# Side-chain replacements in a nanobody against a PqqD family chaperone

The target was a lasso peptide biosynthesis PqqD family chaperone from Streptomyces.

Target sequence: MRFALPPHVTNTETEHGAVLLNEKTGRYWQANDAGARVLRCLLDGGTAETAAAALRPGDPKAYERALRDVRAMIDGLRDAGLVIS

Starting nanobody, numbered sequentially along the chain: QVQLVETGGGLVQPGGSLRLSCTASGFTFSDYPMYWVRQAPGKGLEWLSGISSSGSMASYARSVKGRFTISRDNAKNTLYLQMNSLQPDDTAVYFCVKSRRISSRLKALDYWGQGTQVTVSS

Computed backbone of the complex, before any changes:
Amino acid sequence: MRFALPPHVTNTETEHGAVLLNEKTGRYWQANDAGARVLRCLLDGGTAETAAAALRPGDPKAYERALRDVRAMIDGLRDAGLVIS
Amino acid sequence: QVQLVETGGGLVQPGGSLRLSCTASGFTFSDYPMYWVRQAPGKGLEWLSGISSSGSMASYARSVKGRFTISRDNAKNTLYLQMNSLQPDDTAVYFCVKSRRISSRLKALDYWGQGTQVTVSS
Repeated sequence: MRFALPPHVTNTETEHGAVLLNEKTGRYWQANDAGARVLRCLLDGGTAETAAAALRPGDPKAYERALRDVRAMIDGLRDAGLVIS
Repeated sequence: QVQLVETGGGLVQPGGSLRLSCTASGFTFSDYPMYWVRQAPGKGLEWLSGISSSGSMASYARSVKGRFTISRDNAKNTLYLQMNSLQPDDTAVYFCVKSRRISSRLKALDYWGQGTQVTVSS
């Protein structure tokens, strides 16, 4: 599974995360620092698992939480039409 | 229903300052992070700044960092943007924005005020 931004979606890095804009609808989303790292990993060809690992969880329970959070973010991005996968 | 009303815009000379206010109603203001976004004439929307629900953490776009300060008064349901060292390129309509949480890492910026015009001109 590969992730990409649609042509009308822009991703702008900020001091503490990223802002996504759908240029067709004028709607914005904001990702925090961790979310911006997850998004970058996915756009670079990563998976939910590699993005969760990139958050550097300290133990297996922390990894499980990170993976759950990453999958929820992916679902949110898809539901909002912010990624092609 | 969520309402956001911006005030404090106007005409100011280059190098000048303005403070924008946004009065919020229809939700528990202190539970939500808040944002400022602007739109210059003929240009797209530009995210400027956000502040955590408590006001303890703030972030800024590079274009305004060091010149603009976001703050909030949760007792008054009011968000502020102090703008210093204003230049003609800061001319825009400025919007107060409330987010809706999608996940722990992603928020939709779904609720906007009507905007307040800031014009920087000699």

All structures and effects on binding described here were computed, and are best read as plausible estimates rather than measurements.

## 1. A108V

For A108V, in the binder's CDR3, the predicted verdict on binding was unfavorable. A108 had rested against target W29, but the valine variant could not be placed reliably on the target. A branched side chain may have been too bulky beside the tryptophan ring. The starting design remained the parent sequence.

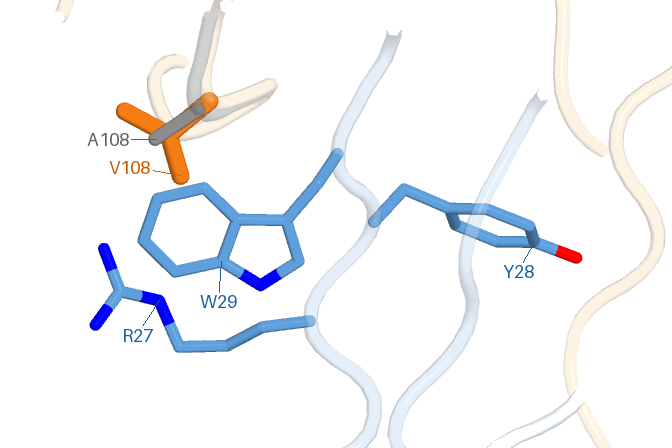
A108V beside target R27, Y28 and W29, with the old side chain in gray, the new one in orange and target residues in blue. Dashes in these pictures mark polar contacts in a single prediction; the discussion ignores those that don't recur across predictions.

## 2. L106Y

Put simply, L106Y in CDR3 was predicted to make the binder stick less tightly than the parent sequence. L106 had lain against target W29, A31 and L77, a nonpolar patch well matched to leucine. The variant's binding position was uncertain, so a poor fit of the larger, more polar tyrosine could only be inferred.

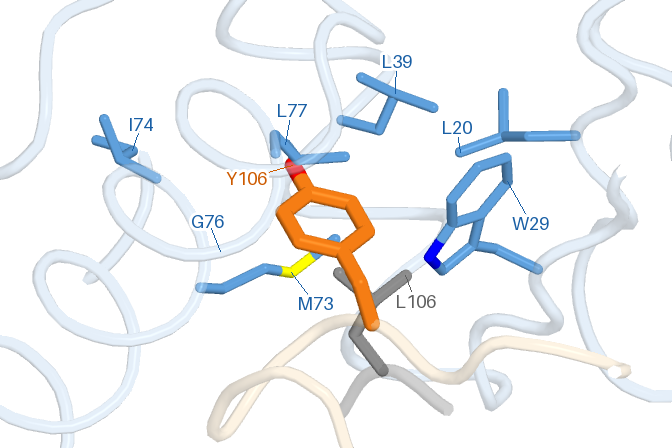
L106Y superimposed on the parent's pose, with target residues including W29, M73 and L77.

## 3. L109R

In the L109R variant, modelled recognition of the target was poorer. L109, in CDR3, had formed a main-chain hydrogen bond with target Y28 and packed against Y28 and Q30. No dependable arrangement emerged for the variant, but a long, charged side chain was plausibly a poor substitute at this packing site.

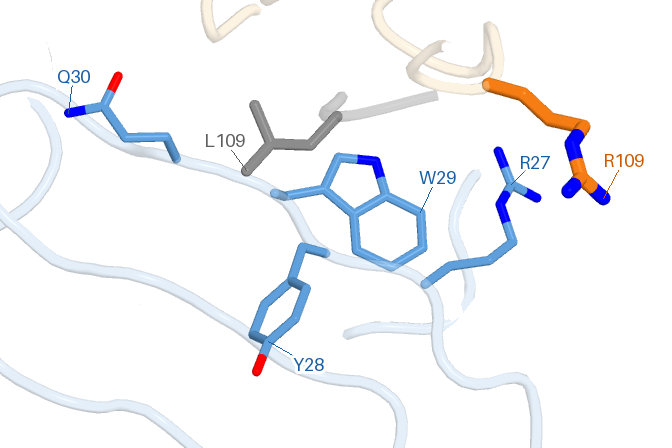
L109R overlaid on the parent's pose, beside target R27, Y28, W29 and Q30.

## 4. S59I

In the S59I variant, the computed association with the target was weaker than in the parent sequence. S59, in CDR2, had touched H16 in a target loop. Isoleucine added bulk and removed a hydroxyl group, and the variant's placement was too uncertain to show which mattered.

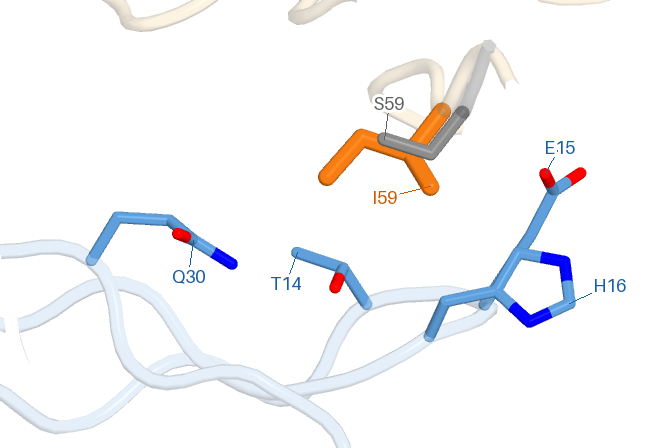
S59I near target T14, E15, H16 and Q30.

## 5. R105Y

With R105Y, in CDR3, the binder was predicted to grip the target better. Arginine had formed a salt bridge with target D69 and contacted A34, G35 and M73. Tyrosine gave up the charge pair but kept that packing and the backbone hydrogen bond to target N32, while also settling against V38, L55, D69 and V70. Broader contact with this largely nonpolar surface probably outweighed the lost salt bridge. The variant became the parent sequence.

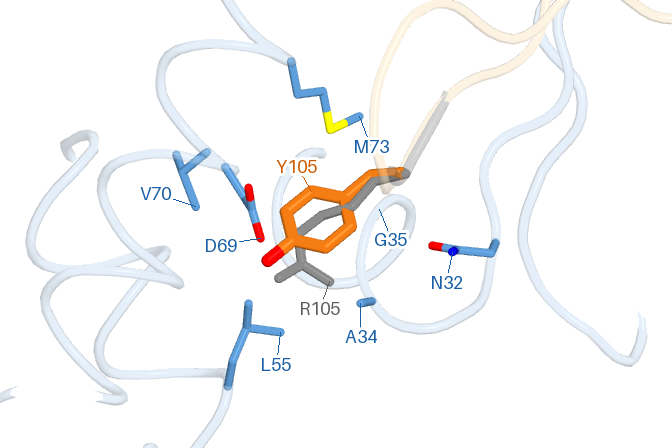
R105Y among target residues including N32, L55, D69, V70 and M73.

## 6. D110G

The binder bearing D110G was expected to engage the target far less tightly than the parent sequence. D110, in CDR3, had formed a salt bridge with target R27. Glycine could not supply that charge and may also have loosened the loop, although the variant yielded no reliable complex to inspect.

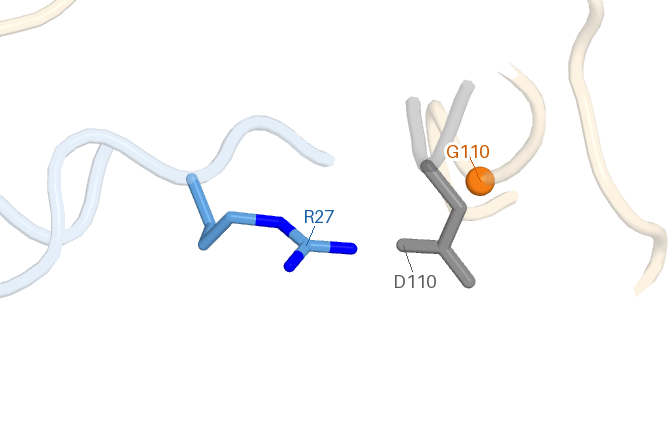
D110G opposite target R27.

## 7. Y35L, L106P and D110E

For Y35L in CDR1 together with L106P and D110E in CDR3, the predicted verdict was strongly unfavorable. In the parent, Y35 had hydrogen-bonded to target Q30, L106 had occupied the patch around target W29, and D110 had paired with target R27. Leucine lacked the hydroxyl, proline restricted the backbone, and glutamate held its charge farther out. With the variant's position unresolved, none could be singled out.

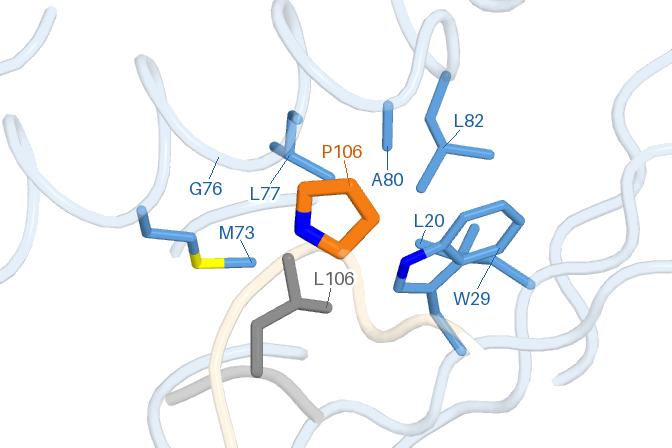
L106P superimposed on the parent's pose, with target residues including W29, L77 and L82.

## 8. L109I

Put simply, L109I made the modelled binder stick less tightly. Isoleucine preserved the backbone hydrogen bond and packing with target Y28, but lost the contact that leucine made with target W29 in the current parent. Since the two residues are isomers, side-chain shape appeared to matter here as well as hydrophobicity.

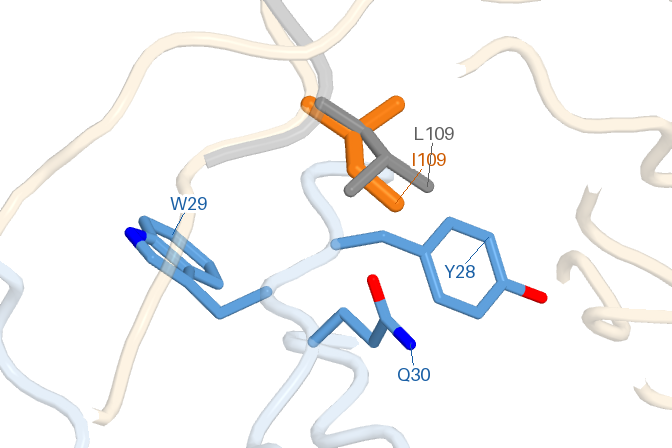
L109I beside target Y28, W29 and Q30.

## 9. K107S

In the K107S variant, predicted recognition of the target was far better. Both residues at this CDR3 position made the same backbone hydrogen bond with Q30 on a target strand, and elsewhere binder L106 lost contact with target A31. These contacts did not explain the gain, though a small, uncharged side chain may have been easier to accommodate. K107S joined R105Y in the parent sequence.

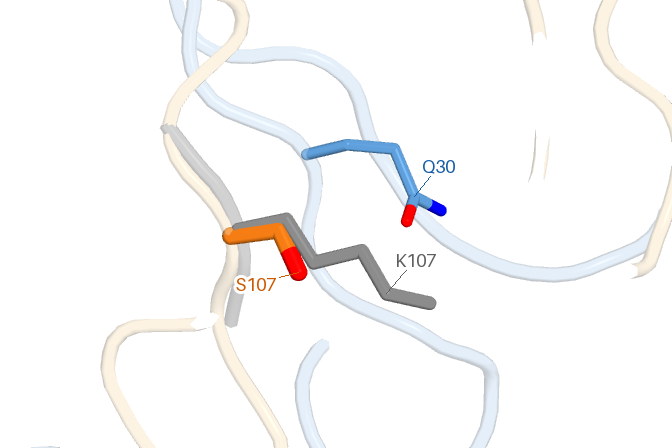
K107S alongside target Q30.

## 10. L109A

In the L109A variant, computed binding was much weaker than in the parent sequence. Alanine retained the backbone bond and packing with target Y28 but no longer reached W29. Elsewhere, the salt bridge from binder D110 to target R27 disappeared, and binder L106 exchanged target G76 for A31. New framework contacts, from V37 to target Y28 and from L45 to target G26, did not compensate. Leucine may therefore have helped to position its neighbors.

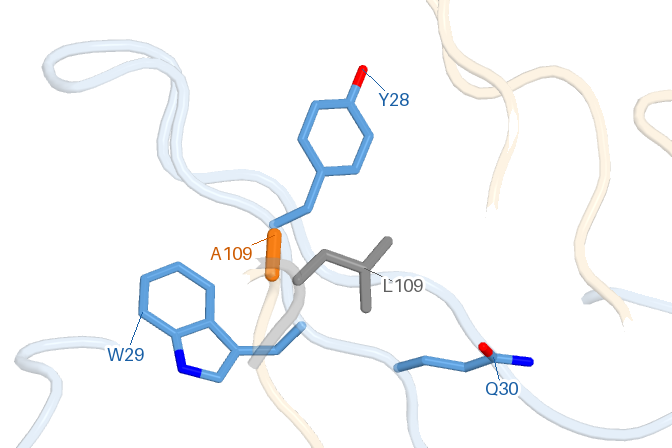
L109A with target Y28, W29 and Q30.

## 11. D110L

With D110L, the binder was predicted to grip the target far worse. Leucine only grazed target R27, where aspartate had formed a salt bridge. Binder R100 also ceased to lie near R27, but any relief of repulsion between the arginines was insufficient. Together with D110G, this suggested that the negative charge was important.

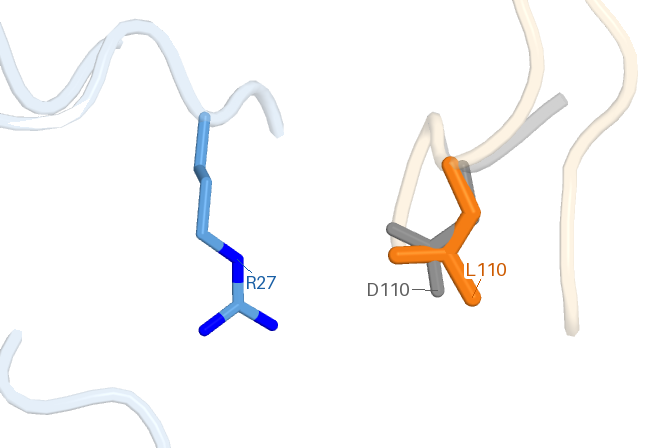
D110L next to target R27.

## 12. L106Y

The binder bearing L106Y, now alongside Y105 and S107, engaged the target far less tightly than the parent sequence in the prediction. Tyrosine kept leucine's contacts with target W29 and L77 and traded G76 for A31 and M73. Meanwhile, binder S103, S104 and Y105 lost their respective contacts with target A72, D69 and V38. The larger ring seemed to fit only by displacing the preceding stretch of CDR3.

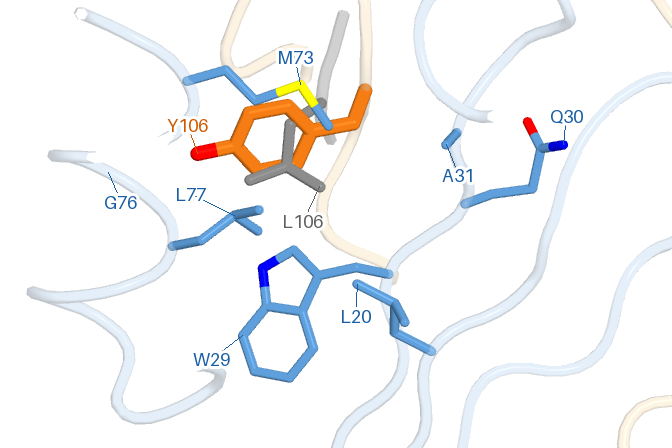
L106Y among target residues including W29, A31, M73, G76 and L77.

## 13. M57R, S104P and Y105G

For M57R in CDR2 combined with S104P and Y105G in CDR3, the predicted verdict was favorable. R57 kept methionine's packing against target H16, while adding a hydrogen bond to it and a salt bridge with target D33. P104 lost serine's hydrogen bond to target N32 but touched A72 as well as D69. G105 surrendered the extensive packing of tyrosine and kept only the backbone bond to target N32. Nearby, binder L106 gained target L82, while binder S103 drew back from A72.

The new polar contacts, or a turn suited to proline and glycine, may have offset the missing ring, but no replacement was tested alone. All three were carried into the parent sequence.

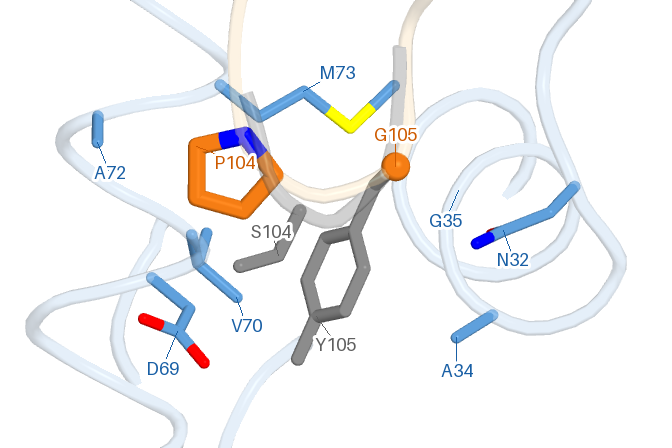
Y105G and S104P with target residues including N32, D69, A72 and M73.

## 14. A58S, R100K and L109F

Put simply, A58S in CDR2 with R100K and L109F in CDR3 was expected to make the binder stick less tightly. Position 58 still only brushed target H16, and K100 had no consistent contact where R100 had approached target R27. F109 held on to target Y28 but exchanged W29 for Q30. The salt bridge from binder D110 to target R27 was also lost, a plausible cost that could not be traced to one replacement.

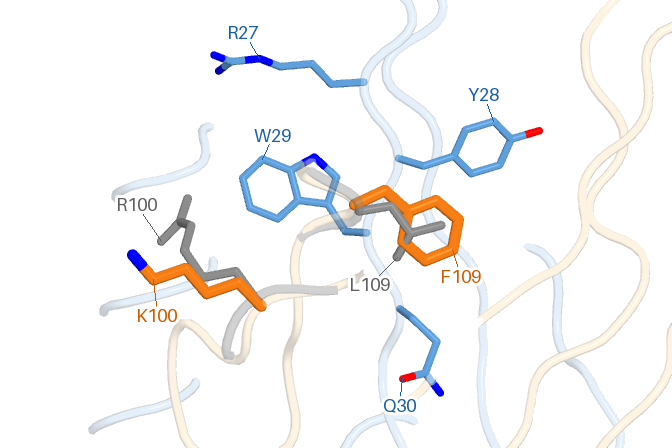
L109F and R100K near target R27, Y28, W29 and Q30.

## 15. S103F

In the S103F variant, modelled recognition was far poorer. This CDR3 serine had skimmed A72, M73 and G76 on a target helix, whereas phenylalanine packed against G76. Binder L45 and W112 gained contact with target Y28, and L109 with target Q30. However, binder Y60 lost its backbone hydrogen bond to target E15, and L106 parted from target L82. Such scattered changes suggested that the ring shifted the seating of the whole nanobody.

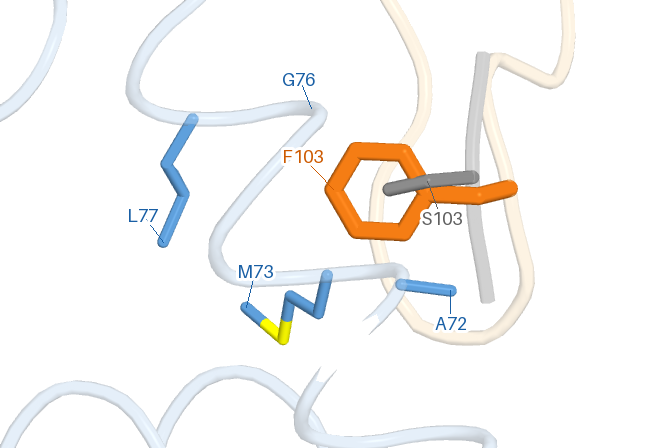
S103F beside target A72, M73, G76 and L77.

## 16. Y35N, R100L and L109M

In the variant with Y35N, R100L and L109M, predicted binding was weaker than in the parent sequence. N35 still hydrogen-bonded to target Q30 but lacked tyrosine's packing, and L100 removed the positive charge near target R27 without finding a partner. M109 kept target Y28 and reached V19 and Q30 instead of W29. Binder S99 gained a hydrogen bond to target Q30, while Y60 lost its bond to target E15. The individual effects could not be separated.

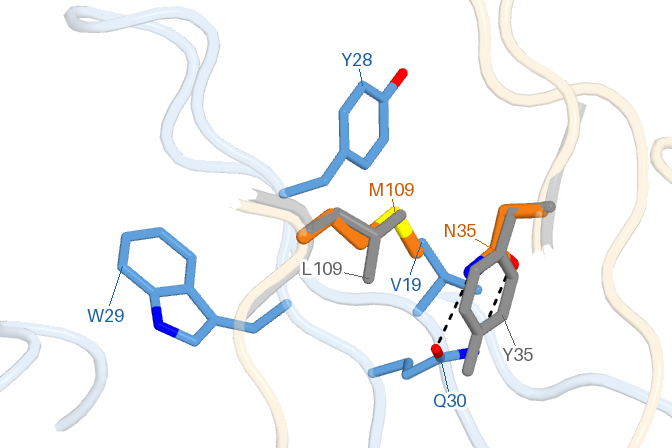
L109M and Y35N with target V19, Y28, W29 and Q30.

## 17. P104Y

With P104Y, the binder was predicted to grip the target about as well as before. Tyrosine retained proline's contact with target D69 and exchanged A72 for A34 and M73. The position evidently had room for an aromatic ring without profiting from it, and the parent sequence kept proline.

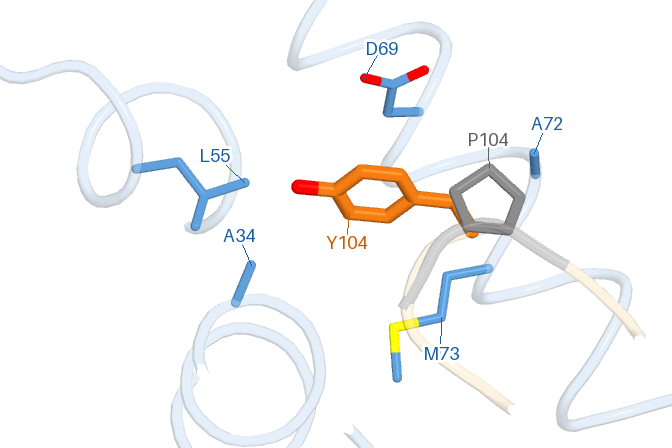
P104Y among target A34, L55, D69, A72 and M73.

## 18. Y35Q, A58T and P104L

The binder bearing Y35Q, A58T and P104L was expected to engage the target far less tightly than the parent sequence. Q35 made only glancing contact with target Q30, losing tyrosine's hydrogen bond. T58 had no steady partner, and L104 kept target D69 but not A72. Binder W47 lost its packing and backbone bond with target Y28, which L45 and W112 now touched, and binder R57 no longer packed against target H16. The penalty may have reflected this wider rearrangement.

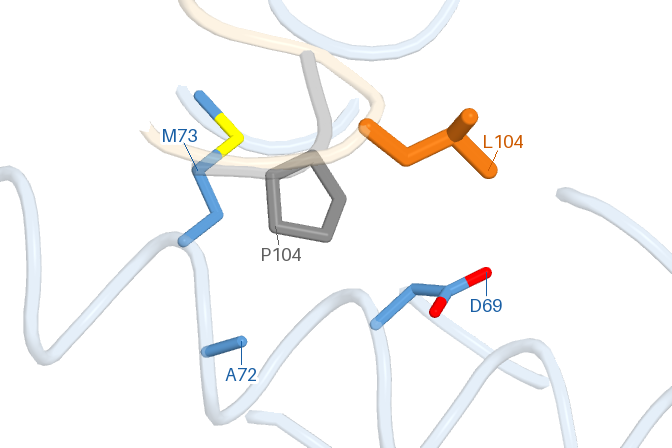
P104L beside target D69, A72 and M73.

## 19. A58S, P104F and L109W

For A58S, P104F and L109W together, the computed verdict was strongly unfavorable. S58 lost alanine's faint contact with target H16. F104 traded target A72 for A34, L55 and M73, while W109 traded target W29 for V19 and Q30. In the framework, L45 and W112 gained packing against target Y28, but L45 and W47 lost their backbone hydrogen bonds to it, and W47 left target V19. Because tyrosine had been tolerated at 104, the bulky W109 was a plausible cause, although it was not tested alone.

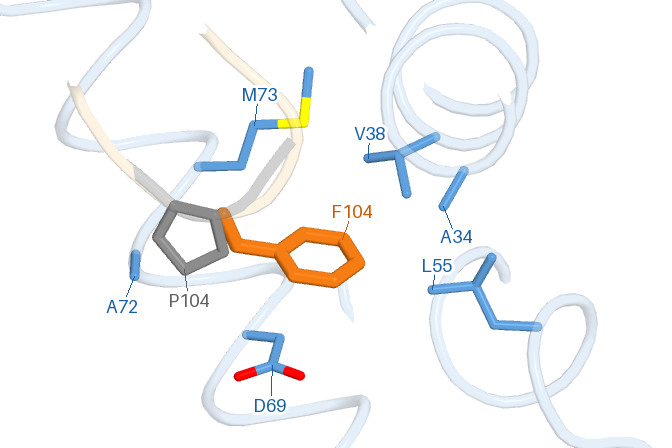
P104F among target A34, V38, L55, D69, A72 and M73.

## The best design and what the target favored

The design from trial 13 was the best overall, with far better predicted binding than the start. It differed from the starting sequence by M57R, S104P, R105G and K107S.

Final sequence: QVQLVETGGGLVQPGGSLRLSCTASGFTFSDYPMYWVRQAPGKGLEWLSGISSSGSRASYARSVKGRFTISRDNAKNTLYLQMNSLQPDDTAVYFCVKSRRISPGLSALDYWGQGTQVTVSS

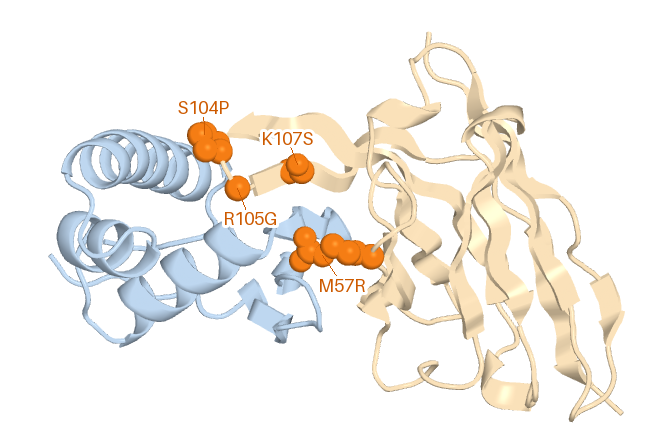
The whole final complex, with the target in pale blue, the binder in pale orange and side chains that differ from the start as orange spheres.

The predictions favored a CDR3 whose backbone at positions 105, 107 and 109 paired with target N32, Q30 and Y28. Along that stretch, they preferred leucine at 106 against target W29 and L77, serine over lysine at 107, and a small alanine at 108. Leucine was also preferred at 109, where it spanned target Y28 and W29, as was aspartate at 110 opposite target R27. Positions 104 and 105 offered more freedom: proline and tyrosine were comparable at 104, and tyrosine surpassed arginine at 105, with glycine tested only alongside R57 and P104.

Outside CDR3, the favored model placed binder Y35 against target Q30, R57 between target H16 and D33, and a small, polar S59 by the backbone of H16. The framework also took part, with L45 and W47 meeting target Y28, and Y60 and K65 meeting target E15.

The predictions argued against added bulk at binder positions 59, 103, 106 and 108, against replacing leucine at 109, and against removing the charge at 110. Extra local packing generally brought no predicted benefit when established hydrogen bonds or salt bridges were lost elsewhere in the interface.